Substitutions in a minibinder against UPF0102 protein ARMA_2706

The target is UPF0102 protein ARMA_2706, from Chloroflexota.

Target sequence: MRRAHLAEIGERLACDHLRAHGYDILARNWRCRQGELDIVARDADGYAFVEVKTRRGRTFGAPEEAFTPRKAARVRAAAHAWLAEHLGDQPVDWRIDLVAVELDARNVLKRITLYRFVEV

Starting binder sequence: MKEEIVYAFKRAFNRALNRGSPAMVKILRKAVRYLKENGADEEAVKLSKQMLHAIKSRGMKKYFEESLKIAEEILDEEELERVRKYLE

A model of the two together, with the target as the first chain:
Amino acid sequence: MRRAHLAEIGERLACDHLRAHGYDILARNWRCRQGELDIVARDADGYAFVEVKTRRGRTFGAPEEAFTPRKAARVRAAAHAWLAEHLGDQPVDWRIDLVAVELDARNVLKRITLYRFVEV
Amino acid sequence: MKEEIVYAFKRAFNRALNRGSPAMVKILRKAVRYLKENGADEEAVKLSKQMLHAIKSRGMKKYFEESLKIAEEILDEEELERVRKYLE
């Protein structure tokens, strides 16, 4: 199974999960010079820039391992770019979240976990 | 229950970070102290790592130095070494 297909399945499942948890999806696969954002969303606590990690088979490491300081800095830079472009100078609450999607060999959902405020 | 309390600390801390507010230092103190006082040593170490990294990665040197001193006051030697290694 190709990695692009796996990512598409994972992002679809993540969006469904986020909507079920009160998120409003604003954008998907947003790109800028500083990087890319998998999902831009909003909930009662403000804007959420949601990274999606999808795996088939066994295990994810701890969230800390999946979301390194360097990766976090890149996502934060892309988040700042999105905020500036769409909201200008408006002071808003925002954060980075992570959705970990585990699929079995037949691409059926085994587990999906939402980690809120992963950079903090 | 502890998970909900950790998220409440993270929410308040994140708001202070986004605003560049010195409140981030006070929130870190409250959160780490609360967890240690309640026997949640591993959670205290994990949260210390996360909060100190967040301050450091944003280039807030003064707040980082103040926050690190607070962690040094609250965490034991082994716990502090784990935090320092994480921040390298």
């Amino acid at each position: 199974m190709r990695r692009a297909h796996l990512a598409e399945i994972g992002e679809r499942l993540a969006c469904d999960h986020l909507r079920a948890h009160g998120y409003d999806i604003l954008a998907r696969n947003w790109r800028c010079r500083q990087g890319e954002l998998d999902i831009v969303a909003r909930d009662a606590d403000g804007y959420a820039f949601v990274e999606v990690k999808t795996r088939r088979g066994r295990t994810f490491g701890a969230p800390e391992e999946a979301f390194t300081p360097r990766k976090a800095a890149r996502v934060r830079a892309a988040a700042h770019a999105w905020l500036a472009e769409h909201l200008g100078d408006q002071p808003v609450d925002w954060r980075i979240d992570l959705v970990a999607v585990e699929l079995d060999a037949r691409n059926v959902l085994k587990r999906i976990t939402l980690y809120r405020f992963v950079e903090v | 229950m502890k998970e909900e309390i950790v998220y409440a600390f993270k929410r308040a801390f994140n708001r202070a970070l986004n605003r560049g507010s010195p409140a981030m230092v006070k929130i870190l103190r409250k959160a780490v102290r609360y967890l240690k006082e309640n026997g949640a040593d591993e959670e205290a170490v994990k949260l210390s790592k996360q909060m100190l990294h967040a301050i450091k990665s944003r280039g807030m040197k003064k707040y980082f130095e103040e926050s690190l001193k607070i962690a040094e006051e609250i965490l034991d030697e082994e716990e502090l070494e784990r935090v320092r290694k994480y921040l390298e």

Every structure and every judgment about binding here comes from computation rather than from laboratory measurement.

1. Q: What happens when the binder's Tyr7 changes to Glu?
A: Predicted binding is greatly reduced, and the starting design remains the reference. Tyr7, in helix 1, rests against the target's Arg116, while the variant cannot be placed reliably on the target. Glutamate complements arginine in charge, but that appears to be a poor exchange for a broad aromatic ring.

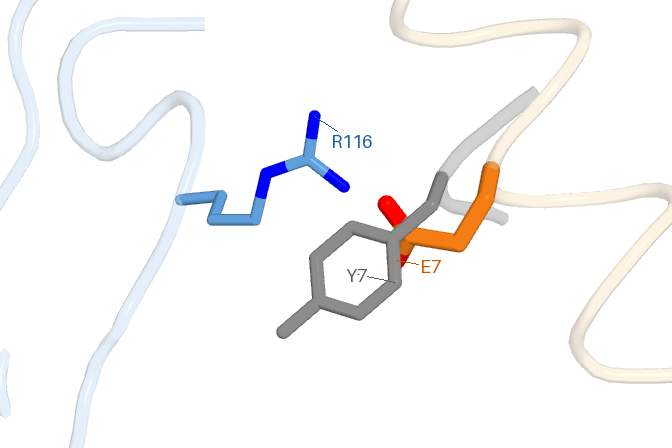
Tyr7 to Glu is overlaid on the earlier pose near the target's Arg116, with the old side chain gray, the new one orange and the target blue. Each close-up shows one of several predicted models, with close polar atoms joined by dashes; only those that persist from model to model count as bonds in the text.

2. Q: How does the binder fare with Arg11 to Gly, Phe13 to Trp and Arg15 to Lys, all in helix 1?
A: It is far inferior by the score. In the reference, Arg11 lies against the target's Phe117 and forms a salt bridge with its Asp45, Phe13 meets its Val120, and Arg15 pairs with its Asp93. The variant has no dependable binding geometry. Glycine removes a side chain and tends to loosen helices, though any of the three substitutions could be responsible.

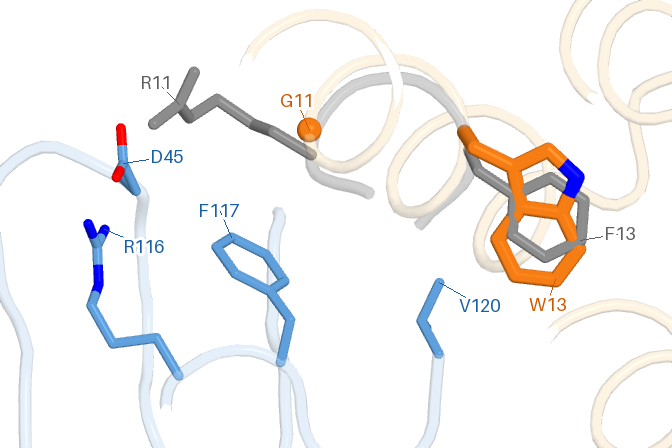
Arg11 to Gly and Phe13 to Trp are overlaid on the earlier pose beside the target's Asp45, Arg116, Phe117 and Val120.

3. Q: What comes of Arg15 to Pro, Arg19 to Leu and Arg58 to Ala in the binder?
A: The predicted effect is strongly negative. Arg15 and Arg19 in helix 1 form salt bridges with the target's Asp93, and Arg58 in helix 3 forms one with its Glu119. With those charges gone, the binder's placement is uncertain. Proline may also distort helix 1, since it cannot donate a backbone hydrogen bond.

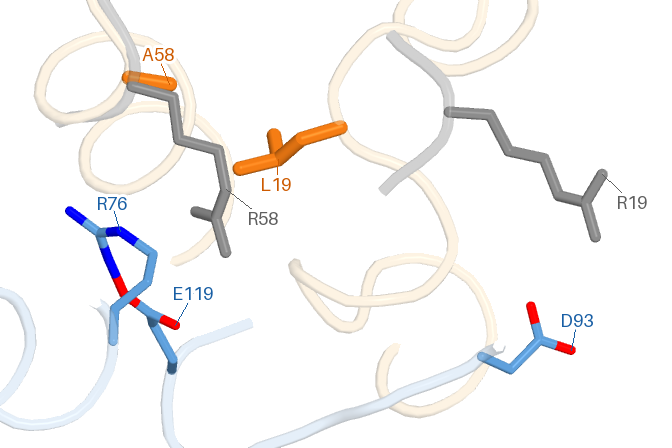
Arg58 to Ala and Arg19 to Leu are set on the earlier pose with the target's Arg76, Asp93 and Glu119.

4. Q: What does His53 to Arg do in the binder's helix 3?
A: It is expected to enhance affinity, and this design becomes the reference. His53 sits against the target's Pro69, whereas arginine only grazes that residue and nearby Phe67. Elsewhere, the binder's Leu17 gains contact with the target's Val120. The benefit may come from this nonpolar contact, as the arginine's own contacts do little to explain it.

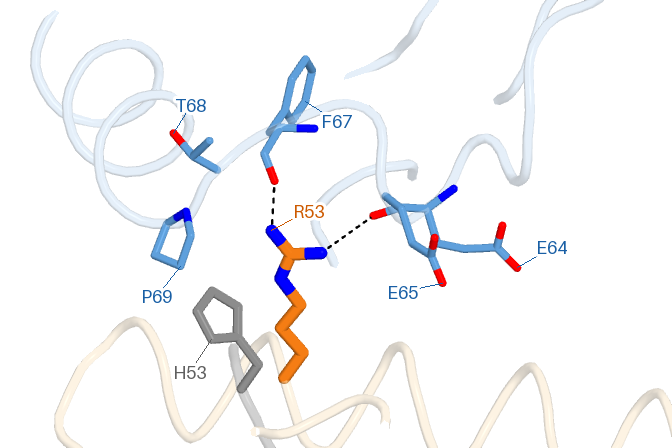
His53 to Arg appears with the target's Glu64, Glu65, Phe67, Thr68 and Pro69.

5. Q: What follows from Leu28 to Phe in the binder's helix 2, with Ser48 to Thr and Lys49 to Ile in helix 3?
A: Predicted binding is reduced. None of these positions contacts the target consistently, before or after. However, the binder's Arg58 loses its salt bridge with the target's Glu119, while the binder's Ser57 gains a hydrogen bond to the target's Arg76. This suggests an indirect effect on how helix 3 sits.

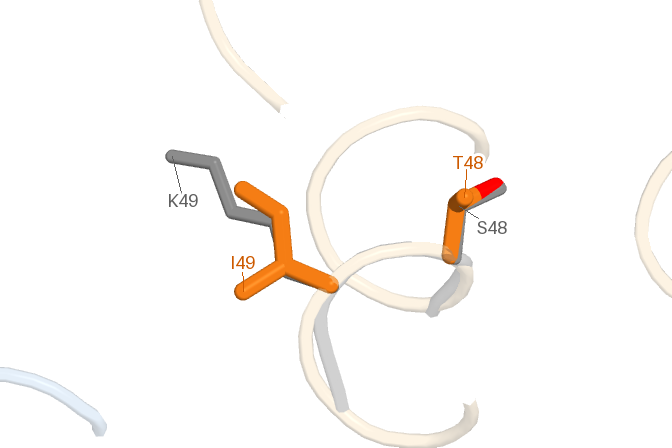
Lys49 to Ile and Ser48 to Thr are shown with the old binder laid onto the new pose and no target residue close enough to draw.

6. Q: How does Tyr7 to Glu perform in the binder that carries Arg53?
A: By the score, it is far inferior. Glu7 forms a salt bridge with the target's Arg116 in place of the tyrosine's packing, but the binder's Leu17 and Ala54 both lose contact with the target's Val120. An exposed charge pair competes with water and may be worth less than the packing given up.

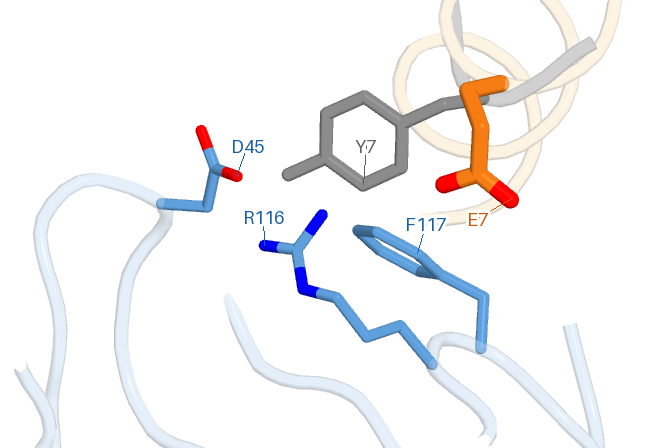
Tyr7 to Glu is shown near the target's Asp45, Arg116 and Phe117.

7. Q: What is the effect of Lys46 to Gln and Ser57 to Phe in the binder's helix 3, with Tyr86 to Phe in helix 5?
A: Predicted binding is improved, and all three join Arg53 in the new reference. Ser57 only brushes the target's Arg76 and Glu119, whereas Phe57 settles against its Pro69, and aromatic rings often pair well with proline. Position 46 gives up a faint contact with the target's Glu64, and position 86 moves from the target's Glu65 to Glu64. The target's Val120 now meets the binder's Asn14 instead of Leu17 and Ala54. No single substitution can be given the credit.

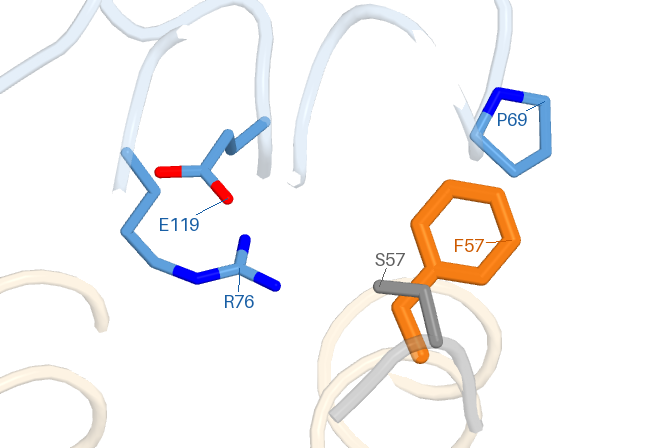
Ser57 to Phe appears with the target's Pro69, Arg76 and Glu119.

8. Q: What happens with Arg11 to Glu in the binder's helix 1?
A: This substitution is expected to reduce affinity sharply. Arg11 pairs with the target's Asp45 and lies along its Phe117, while the variant finds no convincing placement. Reversing the charge would put two acidic groups together, so repulsion is a likely cause.

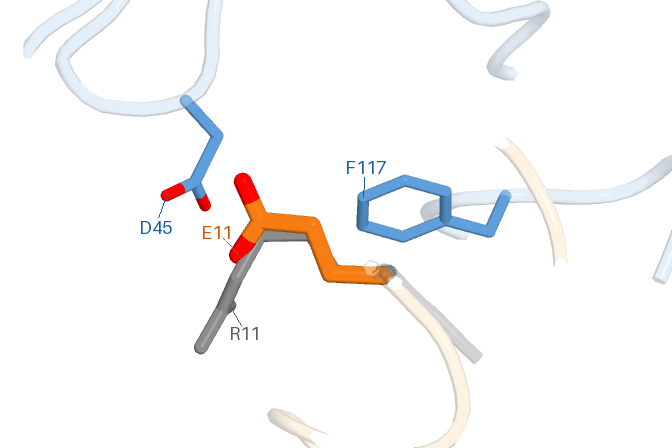
Arg11 to Glu is overlaid on the earlier pose beside the target's Asp45 and Phe117.

9. Q: How do Asn14 to Val, Arg53 to Lys and Arg58 to Trp affect the binder?
A: Their predicted effect is strongly negative. In helix 1, Val14 keeps contact with the target's Phe117 and Val120 and adds its Arg95, but loses asparagine's hydrogen bond to the target's Trp94 backbone. Lys53 hydrogen-bonds to the target's Phe67 backbone and takes over the salt bridge to its Glu119 from Arg58. Trp58 leans on the target's Ala72 and Arg76, and the binder's Phe86 leaves the target's Glu64. The lost hydrogen bond may outweigh the gains, though this round does not isolate it.

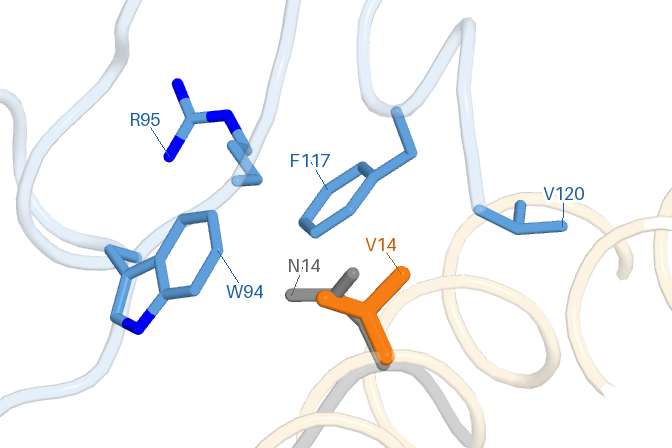
Asn14 to Val is shown among the target's Trp94, Arg95, Phe117 and Val120.

10. Q: What results from combining Tyr7 to Glu, Tyr34 to Phe and Tyr63 to Phe in the binder?
A: Predicted binding is much reduced. In the reference, Tyr7 lightly contacts the target's Arg116 and Phe117, while Tyr34 in helix 2 and Tyr63 in helix 4 make no lasting target contact. The variant yields no trustworthy complex. Glu7 is the main suspect, given its effect alone in earlier rounds.

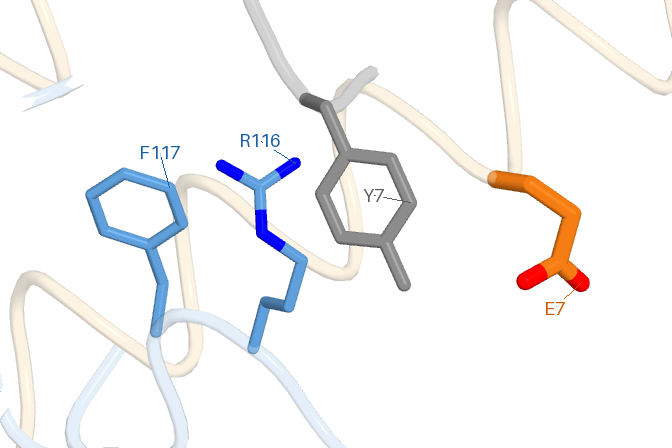
Tyr7 to Glu is set on the earlier pose next to the target's Arg116 and Phe117.

11. Q: What does Arg15 to Val do in the binder's helix 1?
A: The variant is far inferior by the score. Arg15 forms a salt bridge with the target's Asp93, and with valine the binder's position is unresolved. Valine is short, uncharged and less suited to a helix, so the cost may reflect both the missing charge pair and a less stable backbone.

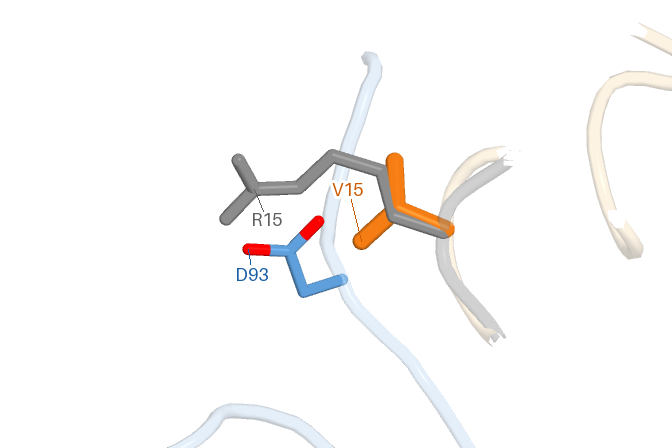
Arg15 to Val is overlaid on the earlier pose with the target's Asp93.

12. Q: How does the binder respond to Gln50 to Met, Phe57 to Arg and Lys85 to Glu?
A: The predicted effect is negative. In helix 3, Arg57 keeps contact with the target's Pro69 and adds a hydrogen bond to its Phe67 backbone and a salt bridge with its Glu119. Position 50 moves from the target's Val120 to its Glu64, and the binder's Asn14 also loses Val120. Position 85, in helix 5, has no persistent partner on the target either way. Reduced packing around Val120 may cost more than the new polar contacts return.

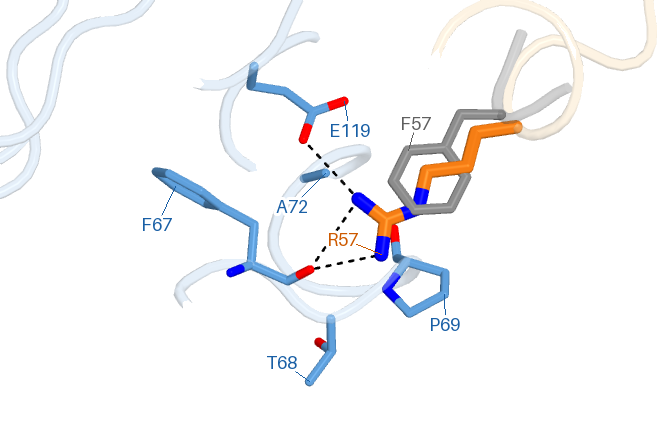
Phe57 to Arg appears with the target's Phe67, Thr68, Pro69, Ala72 and Glu119.

13. Q: What comes of Lys10 to Ile in the binder's helix 1?
A: It is expected to reduce affinity greatly. Lys10 lies across the target's Phe117 and Val120, and the variant cannot be positioned with any certainty. Although both partners are hydrophobic, lysine's long, flexible carbon chain probably reaches them in a way that shorter, branched isoleucine cannot.

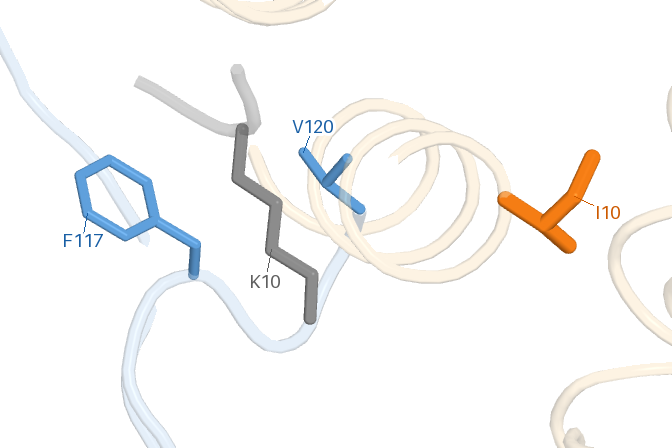
Lys10 to Ile is set on the earlier pose beside the target's Phe117 and Val120.

14. Q: What happens when the binder takes Arg11 to Tyr, Gln50 to Ser and Arg58 to Leu?
A: Predicted binding is sharply reduced, and no reliable arrangement emerges. Neither tyrosine nor leucine can replace the arginines' salt bridges with the target's Asp45 and Glu119. Serine may also be too short to reach the target's Val120 as Gln50 does. The separate costs cannot be told apart.

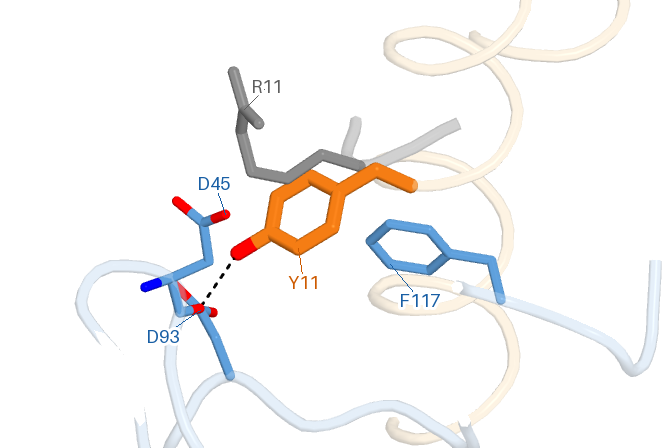
Arg11 to Tyr is shown with the target's Asp45, Asp93 and Phe117.

15. Q: How does the binder fare with Tyr7 to Asp, Ala54 to Tyr and Phe57 to Trp?
A: By the score it is far inferior, and its placement is doubtful. In the reference, Ala54 just reaches the target's Glu119 and Phe57 rests on its Pro69, so larger rings at both positions could crowd helix 3. Asp7 also puts an acid where glutamate has already fared poorly.

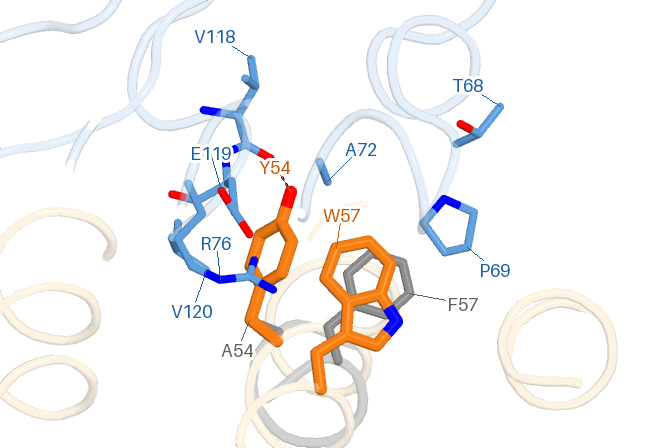
Phe57 to Trp and Ala54 to Tyr appear with target residues including Pro69, Arg76, Glu119 and Val120.

16. Q: What follows from Asn18 to Trp, Arg53 to Ile and Phe57 to Ile in the binder?
A: The predicted effect is heavily negative. The binder shifts, and none of the new side chains holds a target contact. Gone are the hydrogen bond from Asn18 to the target's Trp94 backbone, the packing of Phe57 against the target's Pro69, and the contacts of the binder's Arg11 with the target's Asp45 and Phe117. Bulky tryptophan may dislodge helix 1, though the isoleucines could contribute.

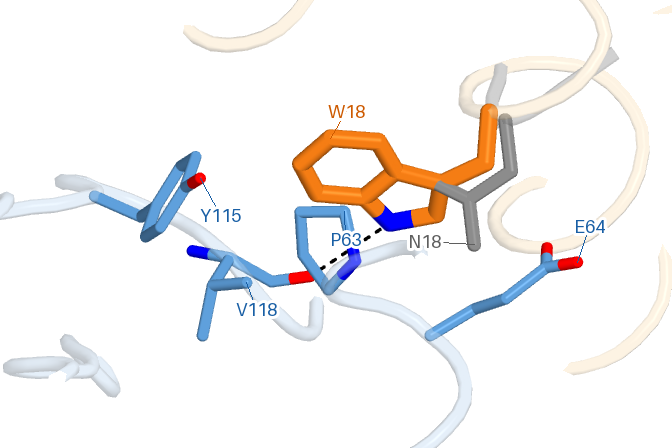
Asn18 to Trp is shown near the target's Pro63, Glu64, Tyr115 and Val118, with the old binder laid onto the new pose.

17. Q: What is the effect of Lys10 to Glu, Arg15 to Asn and Gln50 to Tyr in the binder?
A: Together they are expected to reduce affinity severely, and the modelled complex is unreliable. Lys10 and Gln50 both contact the target's Val120 in the reference, and Arg15 pairs with its Asp93. Positions 10 and 15 are each sensitive when changed alone, so losing their long, positive side chains plausibly explains much of the result.

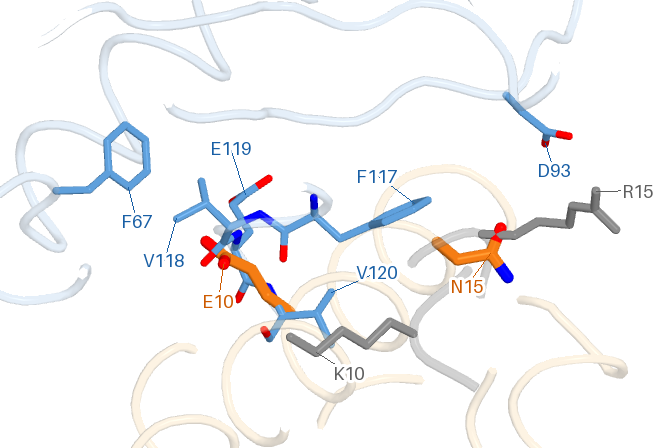
Lys10 to Glu and Arg15 to Asn are overlaid on the earlier pose with target residues including Asp93, Phe117 and Val120.

18. Q: What does Phe57 to Met do in the binder's helix 3?
A: Predicted binding is greatly reduced. Methionine gives up the target's Pro69 and only skims its Arg76. The binder's Asn14 and Gln50 lose the target's Val120, although the binder's Ala54 gains it, and the binder's Arg58 no longer pairs with the target's Glu119. The phenyl ring seems to support neighboring contacts in a way that methionine does not.

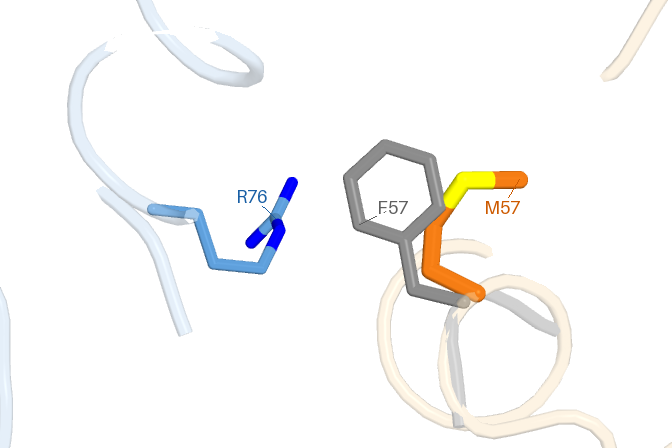
Phe57 to Met is shown beside the target's Arg76, with the old binder laid onto the new pose.

19. Q: How does the binder's Tyr7 to Glu perform alone in the current reference?
A: It is far inferior by the score. Tyrosine's light contacts with the target's Arg116 and Phe117 give way to a salt bridge with Arg116. That target arginine also ends up close to the binder's Arg11, so repulsion may offset the new pairing. The contacts do not fully explain so large a loss.

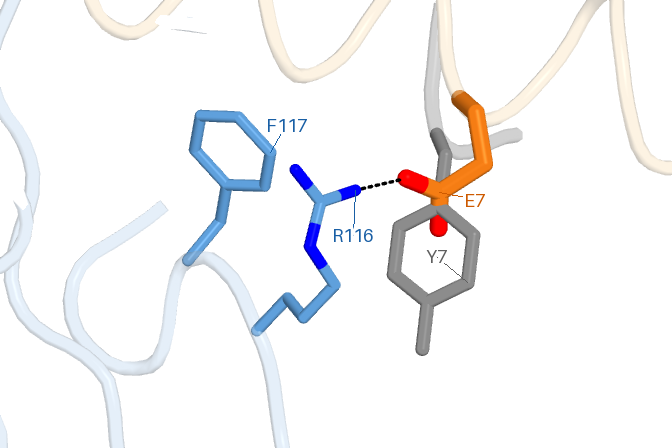
Tyr7 to Glu appears with the target's Arg116 and Phe117.

The best design overall is the reference from round 7, which carries Lys46 to Gln, His53 to Arg, Ser57 to Phe and Tyr86 to Phe. It is far superior to the starting design by the score, and its interface is predicted with confidence.

Final binder sequence: MKEEIVYAFKRAFNRALNRGSPAMVKILRKAVRYLKENGADEEAVQLSKQMLRAIKFRGMKKYFEESLKIAEEILDEEELERVRKFLE

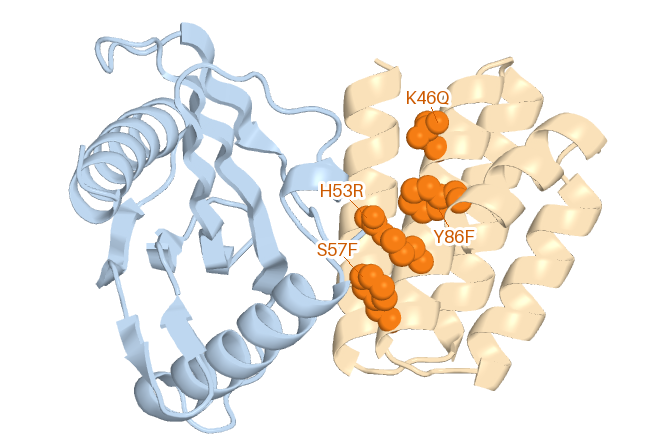
The whole final complex shows the target in pale blue and the binder in pale orange, with side chains that differ from the start as orange spheres.

For this target, the predictions favor a binder whose helix 1 combines packing, charge pairing and hydrogen bonds. Lys10 and Phe13 supply nonpolar surface for the patch formed by the target's Phe117 and Val120. Arg11 and Arg15 offer long, positive side chains to the target's Asp45 and Asp93, and the small amides of Asn14 and Asn18 bond to the target's Trp94 backbone. Single substitutions support the choices at positions 10, 11 and 15, while the case for 13, 14 and 18 rests on contacts and combined changes.

In the binder's helix 3, the predictions favor arginine over histidine at 53, phenylalanine at 57 against the target's Pro69, glutamine at 50 beside its Val120, and arginine at 58 paired with its Glu119. The binder's Phe86 adds contact with the target's Glu64, though its separate value is untested.

The predictions weigh against an acid in place of the binder's Tyr7, charge reversal at 11, short branched residues at 10 or 15, and methionine at 57. They also suggest judging a new salt bridge by what it displaces, since several variants gain one and still come out inferior.